# Varying a nanobody against a DUF7683 protein

The target is a DUF7683 domain-containing protein from Emticicia, possibly one domain of it.

Target sequence: MEEVQRIIAYYNKESEDLVGEYPINLSLDILNTIFVPSPEDDIHLYFVYEIKENQATVLKKYTNIEFDFSNYSYFLECYNVSS

Starting nanobody, numbered sequentially along the chain: QVQLQESGGGLVAAGGSLRLSCAASGNIRIFRVMGWYRQAPGKERELVASIFRRGGTNYADSVKGRFTISRDNAKNTVYLAMASLKPEDTAVYYCAAGLSALIREDDVTEDDFDYWGQGTQVTVSS

Modelled complex:
């Protein structure tokens, strides 16, 4: 059972407040085609990664998210699952 | 690899003010925590202030009401505004940043920080 929940969180560009979250259930194999580990040893993508237009182009194939970069900033985020 | 560079330290009279800056070489919005530590000669390094990705802040009791941590994500910079400075605030101040998903906002320790600046000296004269 996975110990983590991955989300795409989005934030208001002007205020930078959290607006909402989309839980995602994509395999690590798919995510590694989209994101490059940074630092390079973050091979499980546990850290925070910004989603820009090139990542969004691929993510649209797997999610129902309508990205609006004029108004929002988007991030791949990972959290421990607490029971 | 992210590099952090502090600036704004110096000599100031007691009761005075300084603003420290920490410029990052990369996007600070990826850090789950950033903070300021300080170390006086012969003392252990102590956390002074922390700021979390989603906006929470914490302060050491000795600086509450006098120091304010803030950040400007567009400039990739974190600030420590220091007011009502006392001689006991004299120390080298370090900026630090952490990436980990395991950071607890109510229990931040040095092990939560992955990147550290080289430090800036603050000296408060009586």

All structures and outcomes described here are computed predictions, unverified by experiment.

## Arginine 53 to histidine, leucine 102 to phenylalanine

Once arginine 53 to histidine and leucine 102 to phenylalanine are introduced, the predicted interaction strengthens greatly. In CDR2, His53 trades arginine's salt bridge with target Glu77 for a hydrogen bond, while still bonding to Tyr11 and packing against Val48 and Phe75. In CDR3, Leu102 only grazed target Asn80, whereas Phe102 lies against Glu2, Val4, Tyr46 and Asn80. The ring's broader reach plausibly helps, though the substitutions are not tested separately here. Both carry forward in the incumbent, the best design so far.

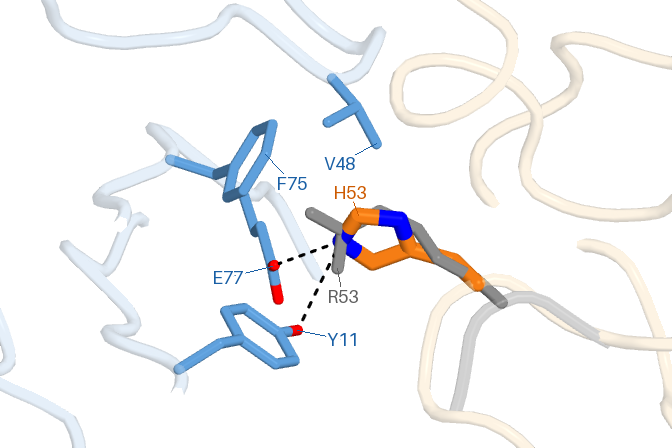
Arginine 53 to histidine beside target Tyr11, Val48, Phe75 and Glu77, with the old side chain gray, the new one orange and target residues blue. Only one of the repeated predictions is pictured each time, with dashes for its possible hydrogen bonds; a bond that most other predictions lack is treated as absent in the text.

## Leucine 99 to arginine, serine 100 to threonine

The variant with leucine 99 to arginine and serine 100 to threonine, both in CDR3, looks like a better binder in the model. Leu99 rested on target Pro39 and Phe47. Arg99 keeps Phe47 and hydrogen-bonds to the backbone of Ser38 and Val48, as suits a long donor facing loop carbonyls. Thr100, like serine, only brushes Phe47. This pair joins the incumbent.

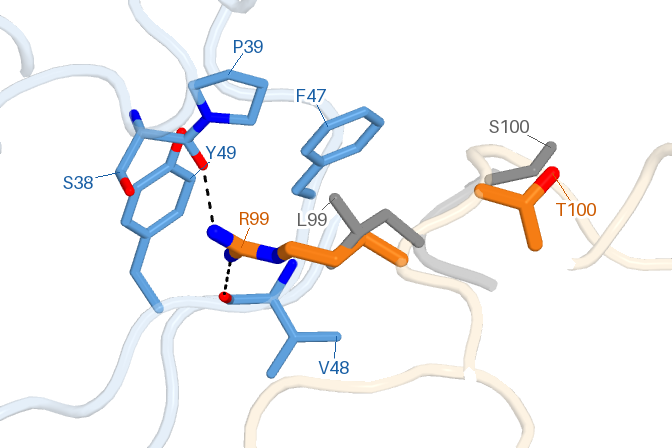
Leucine 99 to arginine and serine 100 to threonine, near target Ser38, Pro39, Phe47 and Val48.

## Asparagine 27 to tyrosine, threonine 100 to serine

Asparagine 27 to tyrosine in CDR1, with threonine 100 to serine in CDR3, weakens predicted binding. Tyr27 keeps the hydrogen bond to target Glu50 and adds packing there, and Ser100 still skims Phe47. Elsewhere, binder Arg29 loses its bond to target Ser73, and binder Phe102 leaves Cys78. Those losses may outweigh the added packing, and the incumbent stays.

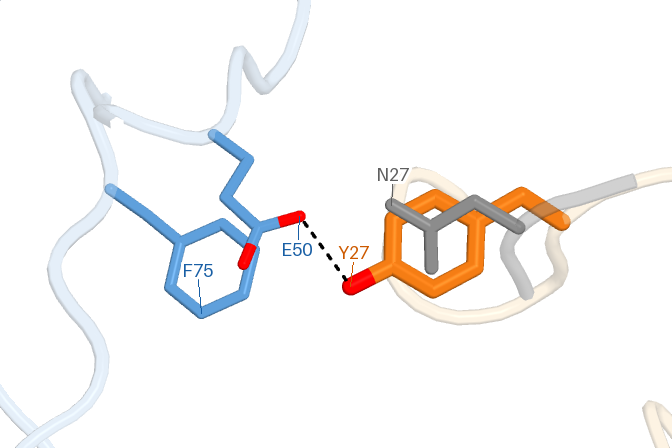
Asparagine 27 to tyrosine, near target Glu50 and Phe75.

## Histidine 53 to phenylalanine, threonine 100 to serine

With histidine 53 to phenylalanine and threonine 100 to serine, binding drops sharply, per the model. Phe53 packs against target Tyr11, Phe75 and Glu77, but it leaves Val48 and has no polar atoms to replace histidine's hydrogen bonds to Tyr11 and Glu77. Ser100 remains marginal. The missing bonds are a likely cause, although position 53 is not isolated.

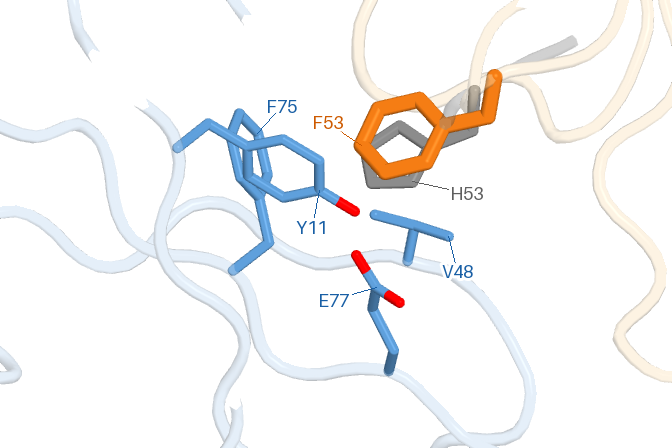
Histidine 53 to phenylalanine, near target Tyr11, Val48, Phe75 and Glu77.

## Phenylalanine 102 to valine

For phenylalanine 102 to valine, the computed verdict is strongly detrimental. The incumbent's ring spans target Glu2, Val4, Tyr46, Cys78, Tyr79 and Asn80, while valine makes no lasting contact. Neighbouring binder Ala101 also comes off target Phe47. This lone substitution suggests that hydrophobicity is not enough without the reach to cover the patch.

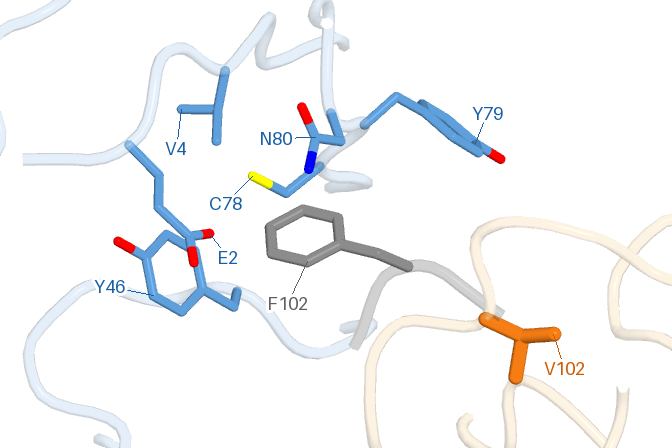
Phenylalanine 102 to valine, near target Glu2, Val4, Tyr46, Cys78, Tyr79 and Asn80.

## Arginine 32 to valine, arginine 99 to methionine

The binder bearing arginine 32 to valine and arginine 99 to methionine is expected to stick far less well than the incumbent. Arg32, in CDR1, hydrogen-bonds to the backbone of target Tyr46 and Cys78 and packs against Val48, which valine merely grazes. Met99 keeps Phe47 but drops the backbone bonds to Ser38 and Val48. Neither new side chain can donate a hydrogen bond, which probably explains the loss.

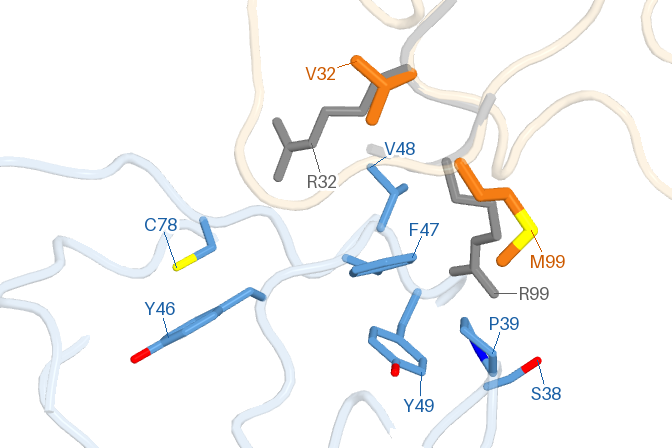
Arginine 32 to valine and arginine 99 to methionine, near target Ser38, Tyr46, Phe47, Val48 and Cys78.

## Arginine 99 to leucine, phenylalanine 102 to leucine

Once arginine 99 to leucine and phenylalanine 102 to leucine restore the starting residues, the modelled interaction weakens greatly. Leu99 returns to target Pro39 and Phe47 without arginine's backbone bonds, and Leu102 holds only Asn80. Binder Ile30 regains packing on target Val48, apparently too little to compensate.

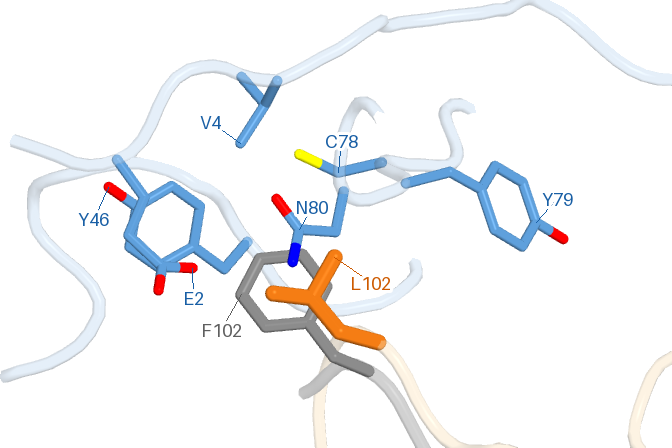
Phenylalanine 102 to leucine, near target Val4, Tyr46, Tyr79 and Asn80.

## Arginine 29 to tyrosine, arginine 54 to lysine

The variant with arginine 29 to tyrosine and arginine 54 to lysine looks like a much worse binder in the model. In CDR1, Tyr29 stays on target Phe75 but loses the bond to Ser73. In CDR2, Arg54 forms salt bridges with target Glu21 and Glu77, hydrogen-bonds to Tyr11 and Tyr79, and packs against Leu18. Lysine retains just the Glu21 bridge and packing on Tyr79. Its amine probably cannot serve partners spread as widely as those of arginine's flat guanidinium, though Tyr29 may also contribute.

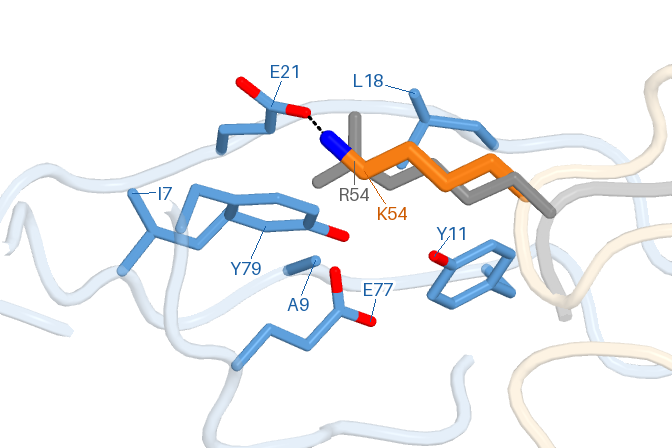
Arginine 54 to lysine, near target Tyr11, Leu18, Glu21, Glu77 and Tyr79.

## Arginine 54 to valine, arginine 99 to alanine

Arginine 54 to valine in CDR2, with arginine 99 to alanine in CDR3, greatly weakens predicted binding. The model cannot place this variant reliably on the target, so its contacts are unknown. Small nonpolar side chains can supply neither Arg54's salt bridges nor Arg99's backbone bonds, and losing both may leave too little to orient the binder.

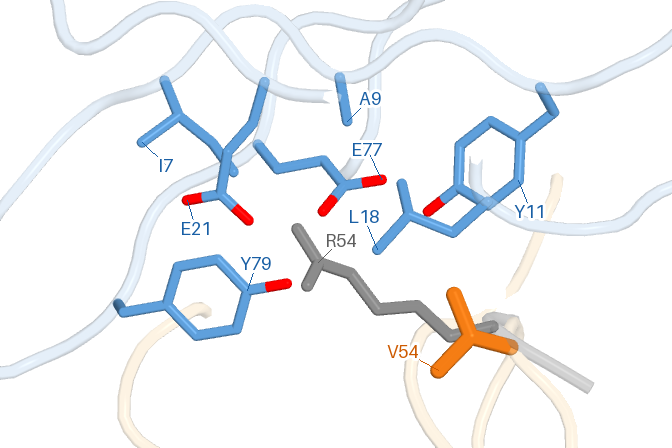
Arginine 54 to valine, with target Tyr11, Glu21, Glu77 and Tyr79.

## Histidine 53 to tyrosine

With histidine 53 to tyrosine, computed binding falls steeply. Tyrosine still hydrogen-bonds to target Glu77 and packs against Tyr11 and Val48, but it loses the Tyr11 hydrogen bond and the Phe75 contact. Binder Arg54 also stops packing on target Tyr79. The longer ring seems to put its polar group where it cannot do all that histidine does.

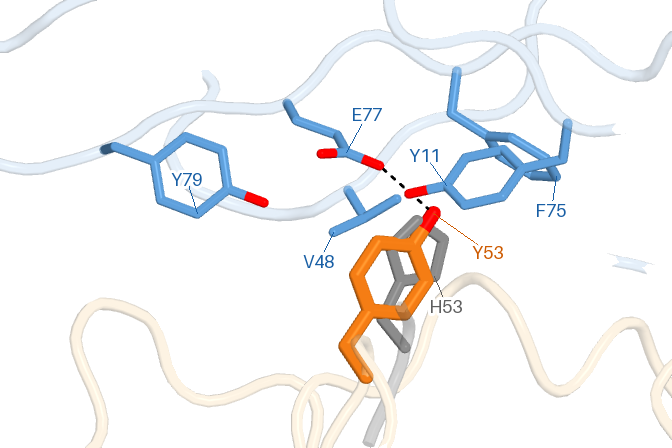
Histidine 53 to tyrosine, near target Tyr11, Val48, Phe75, Glu77 and Tyr79.

## Arginine 32 to tyrosine, phenylalanine 102 to leucine

For arginine 32 to tyrosine with phenylalanine 102 to leucine, the predicted effect is strongly detrimental. Tyr32 preserves the backbone bonds to target Tyr46 and Cys78 and adds packing on Phe47 and Tyr79. Leu102, however, has no stable contact, and binder Asn27 and Arg29 lose their hydrogen bonds. Since valine at 102 was costly alone, the missing ring could account for much of this, leaving Tyr32's own effect uncertain.

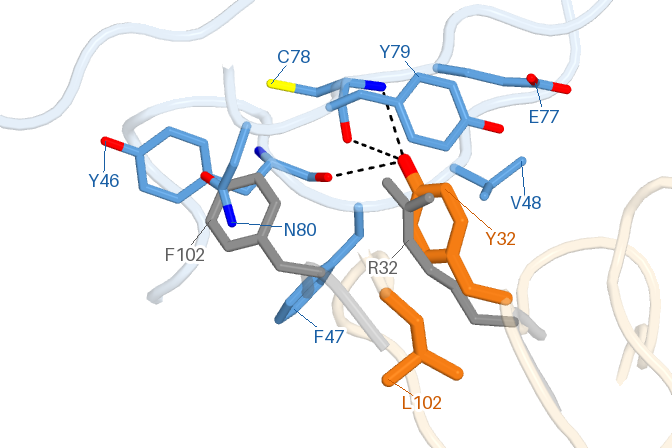
Arginine 32 to tyrosine and phenylalanine 102 to leucine, near target Tyr46, Phe47, Cys78, Tyr79 and Asn80.

## Histidine 53 to serine

The binder bearing histidine 53 to serine is predicted to hold the target far more weakly. Serine hardly reaches target Tyr11 and gives up Val48, Phe75 and Glu77 altogether. Taken with the larger rings, this suggests that the site needs both bulk and well-placed polar atoms.

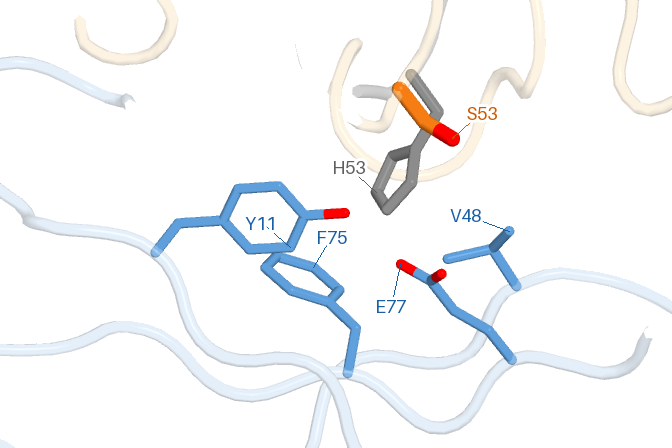
Histidine 53 to serine, near target Tyr11, Val48, Phe75 and Glu77.

## Threonine 100 to tryptophan

Once threonine 100 to tryptophan is introduced, the predicted interaction weakens. Despite its size, tryptophan only brushes target Phe47, as threonine did. Binder Ala101 loses its packing on Phe47, while binder Arg32 gains some on Tyr79. The bulk may disturb CDR3 without finding a surface of its own.

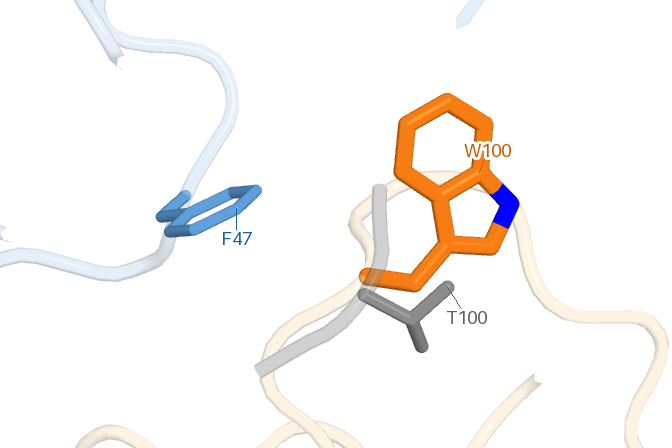
Threonine 100 to tryptophan, near target Phe47.

## Isoleucine 30 to valine, arginine 32 to valine

The variant with isoleucine 30 to valine and arginine 32 to valine, both in CDR1, looks like a worse binder in the model. Position 30 skims target Val48 and Glu50 with either residue. Val32 again forfeits the backbone bonds to Tyr46 and Cys78, while binder Ile103 gains packing on Glu77 and Tyr79. The decline is milder than when Val32 accompanied Met99, hinting that losing Arg99 added to that earlier cost.

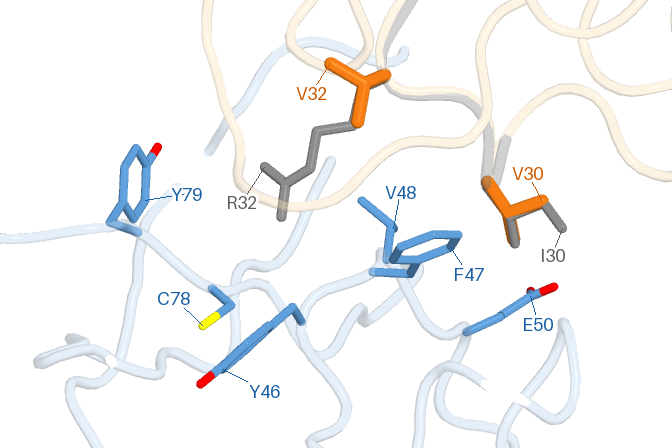
Isoleucine 30 to valine and arginine 32 to valine, near target Tyr46, Val48, Glu50 and Cys78.

## Arginine 32 to lysine

Arginine 32 to lysine, a conservative CDR1 substitution, weakens modelled binding. Lysine keeps the backbone bonds to target Tyr46 and Cys78 and the packing on Val48. Apart from binder Ala101 slipping off target Phe47, the contacts offer little explanation.

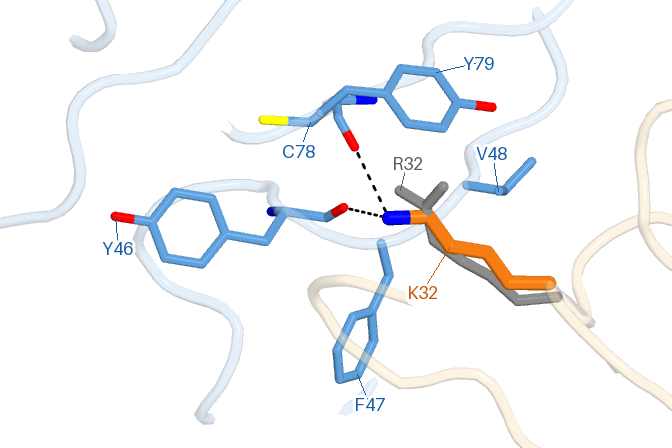
Arginine 32 to lysine, near target Tyr46, Phe47, Val48 and Cys78.

## Arginine 29 to leucine, threonine 100 to serine

With arginine 29 to leucine and threonine 100 to serine, binding drops sharply, per the model. Leu29 stays against target Phe75 but cannot bond to Ser73. Ser100 drifts from Phe47, and binder Phe102 loses Cys78 and Tyr79. A loosened CDR3 may matter as much as the change in CDR1, but the two cannot be separated.

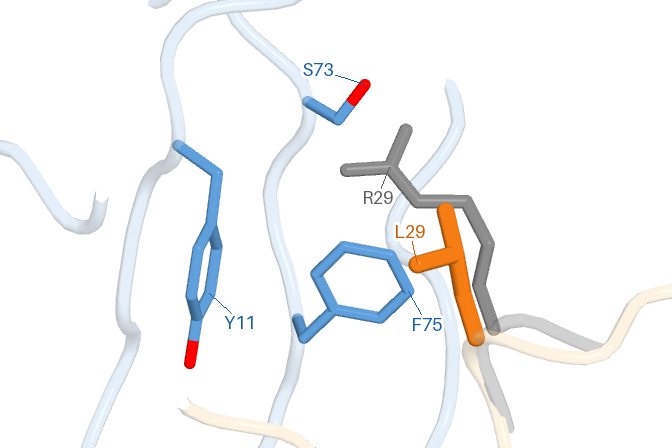
Arginine 29 to leucine, near target Tyr11, Ser73 and Phe75.

## Phenylalanine 102 to tyrosine

For phenylalanine 102 to tyrosine, the computed verdict is strongly detrimental. With just a hydroxyl added, the ring abandons target Glu2, Val4, Tyr46, Cys78 and Tyr79 and only grazes Asn80. The site may lack room or a bonding partner for that hydroxyl, so aromatic character alone appears insufficient.

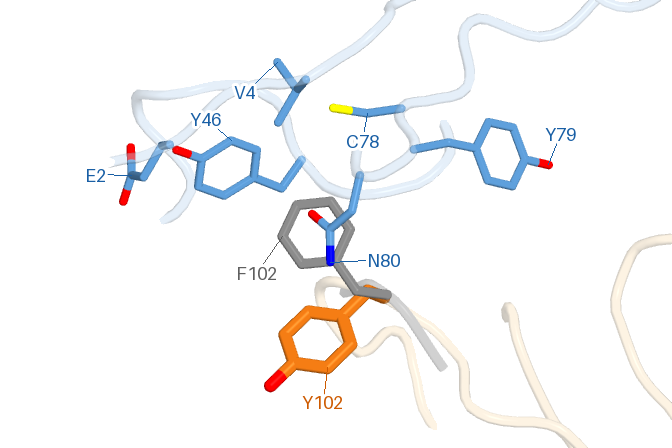
Phenylalanine 102 to tyrosine, near target Glu2, Val4, Tyr46, Cys78, Tyr79 and Asn80.

## Arginine 29 to histidine

The binder bearing arginine 29 to histidine is expected to stick better than the incumbent. His29 gives up the bond to target Ser73, which is therefore apparently dispensable, and packs against Tyr11 as well as Phe75. The compact ring plausibly fits this aromatic pair better than arginine does. Framework Asn73 of the binder gains a backbone bond to target Glu16, but weaker variants show that too. His29 carries forward.

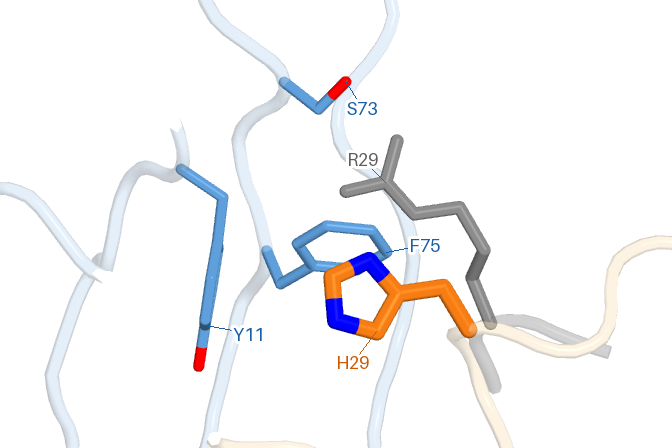
Arginine 29 to histidine, near target Tyr11, Ser73 and Phe75.

## What the predictions favor

The best design carries His29, His53, Arg99, Thr100 and Phe102. Its interface is modelled with confidence, and it is predicted to bind far better than the starting nanobody.

Final sequence: QVQLQESGGGLVAAGGSLRLSCAASGNIHIFRVMGWYRQAPGKERELVASIFHRGGTNYADSVKGRFTISRDNAKNTVYLAMASLKPEDTAVYYCAAGRTAFIREDDVTEDDFDYWGQGTQVTVSS

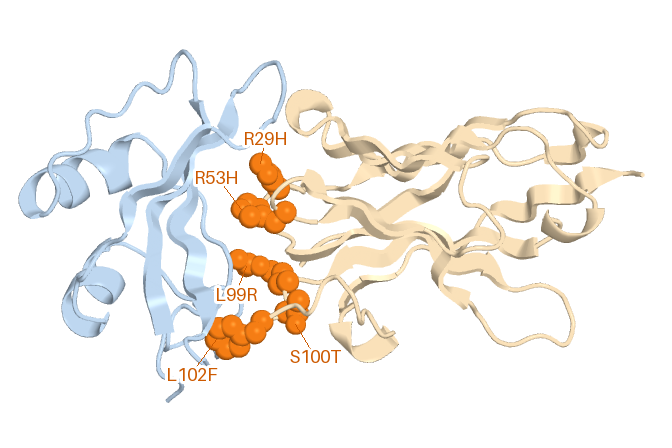
The final complex, with the target pale blue, the binder pale orange and side chains that differ from the start as orange spheres.

The predictions favor rings of closely matched size. Binder position 102 wants phenylalanine across the patch around target Val4, Tyr46 and Cys78 to Asn80. Position 53 wants histidine, which packs on target Val48 and Phe75 while bonding to Tyr11 and Glu77. Histidine also suits position 29, against target Tyr11 and Phe75.

Long hydrogen-bond donors carry the polar side of the interface. Binder Arg54 pairs with target Glu21 and Glu77, Arg32 reaches the backbone of Tyr46 and Cys78, and Arg99 reaches that of Ser38 and Val48. The evidence for Arg54 and Arg99 comes only from paired substitutions. At the edges, binder Asn27 and Asn73 bond to target Glu50 and Glu16, respectively.

The model argues against shrinking or enlarging the rings at 53 and 102, adding bulk at 100, and replacing the arginines at 32, 54 and 99 with nonpolar residues. Even close relatives, such as lysine at 32 or tyrosine at 102, are predicted to weaken binding.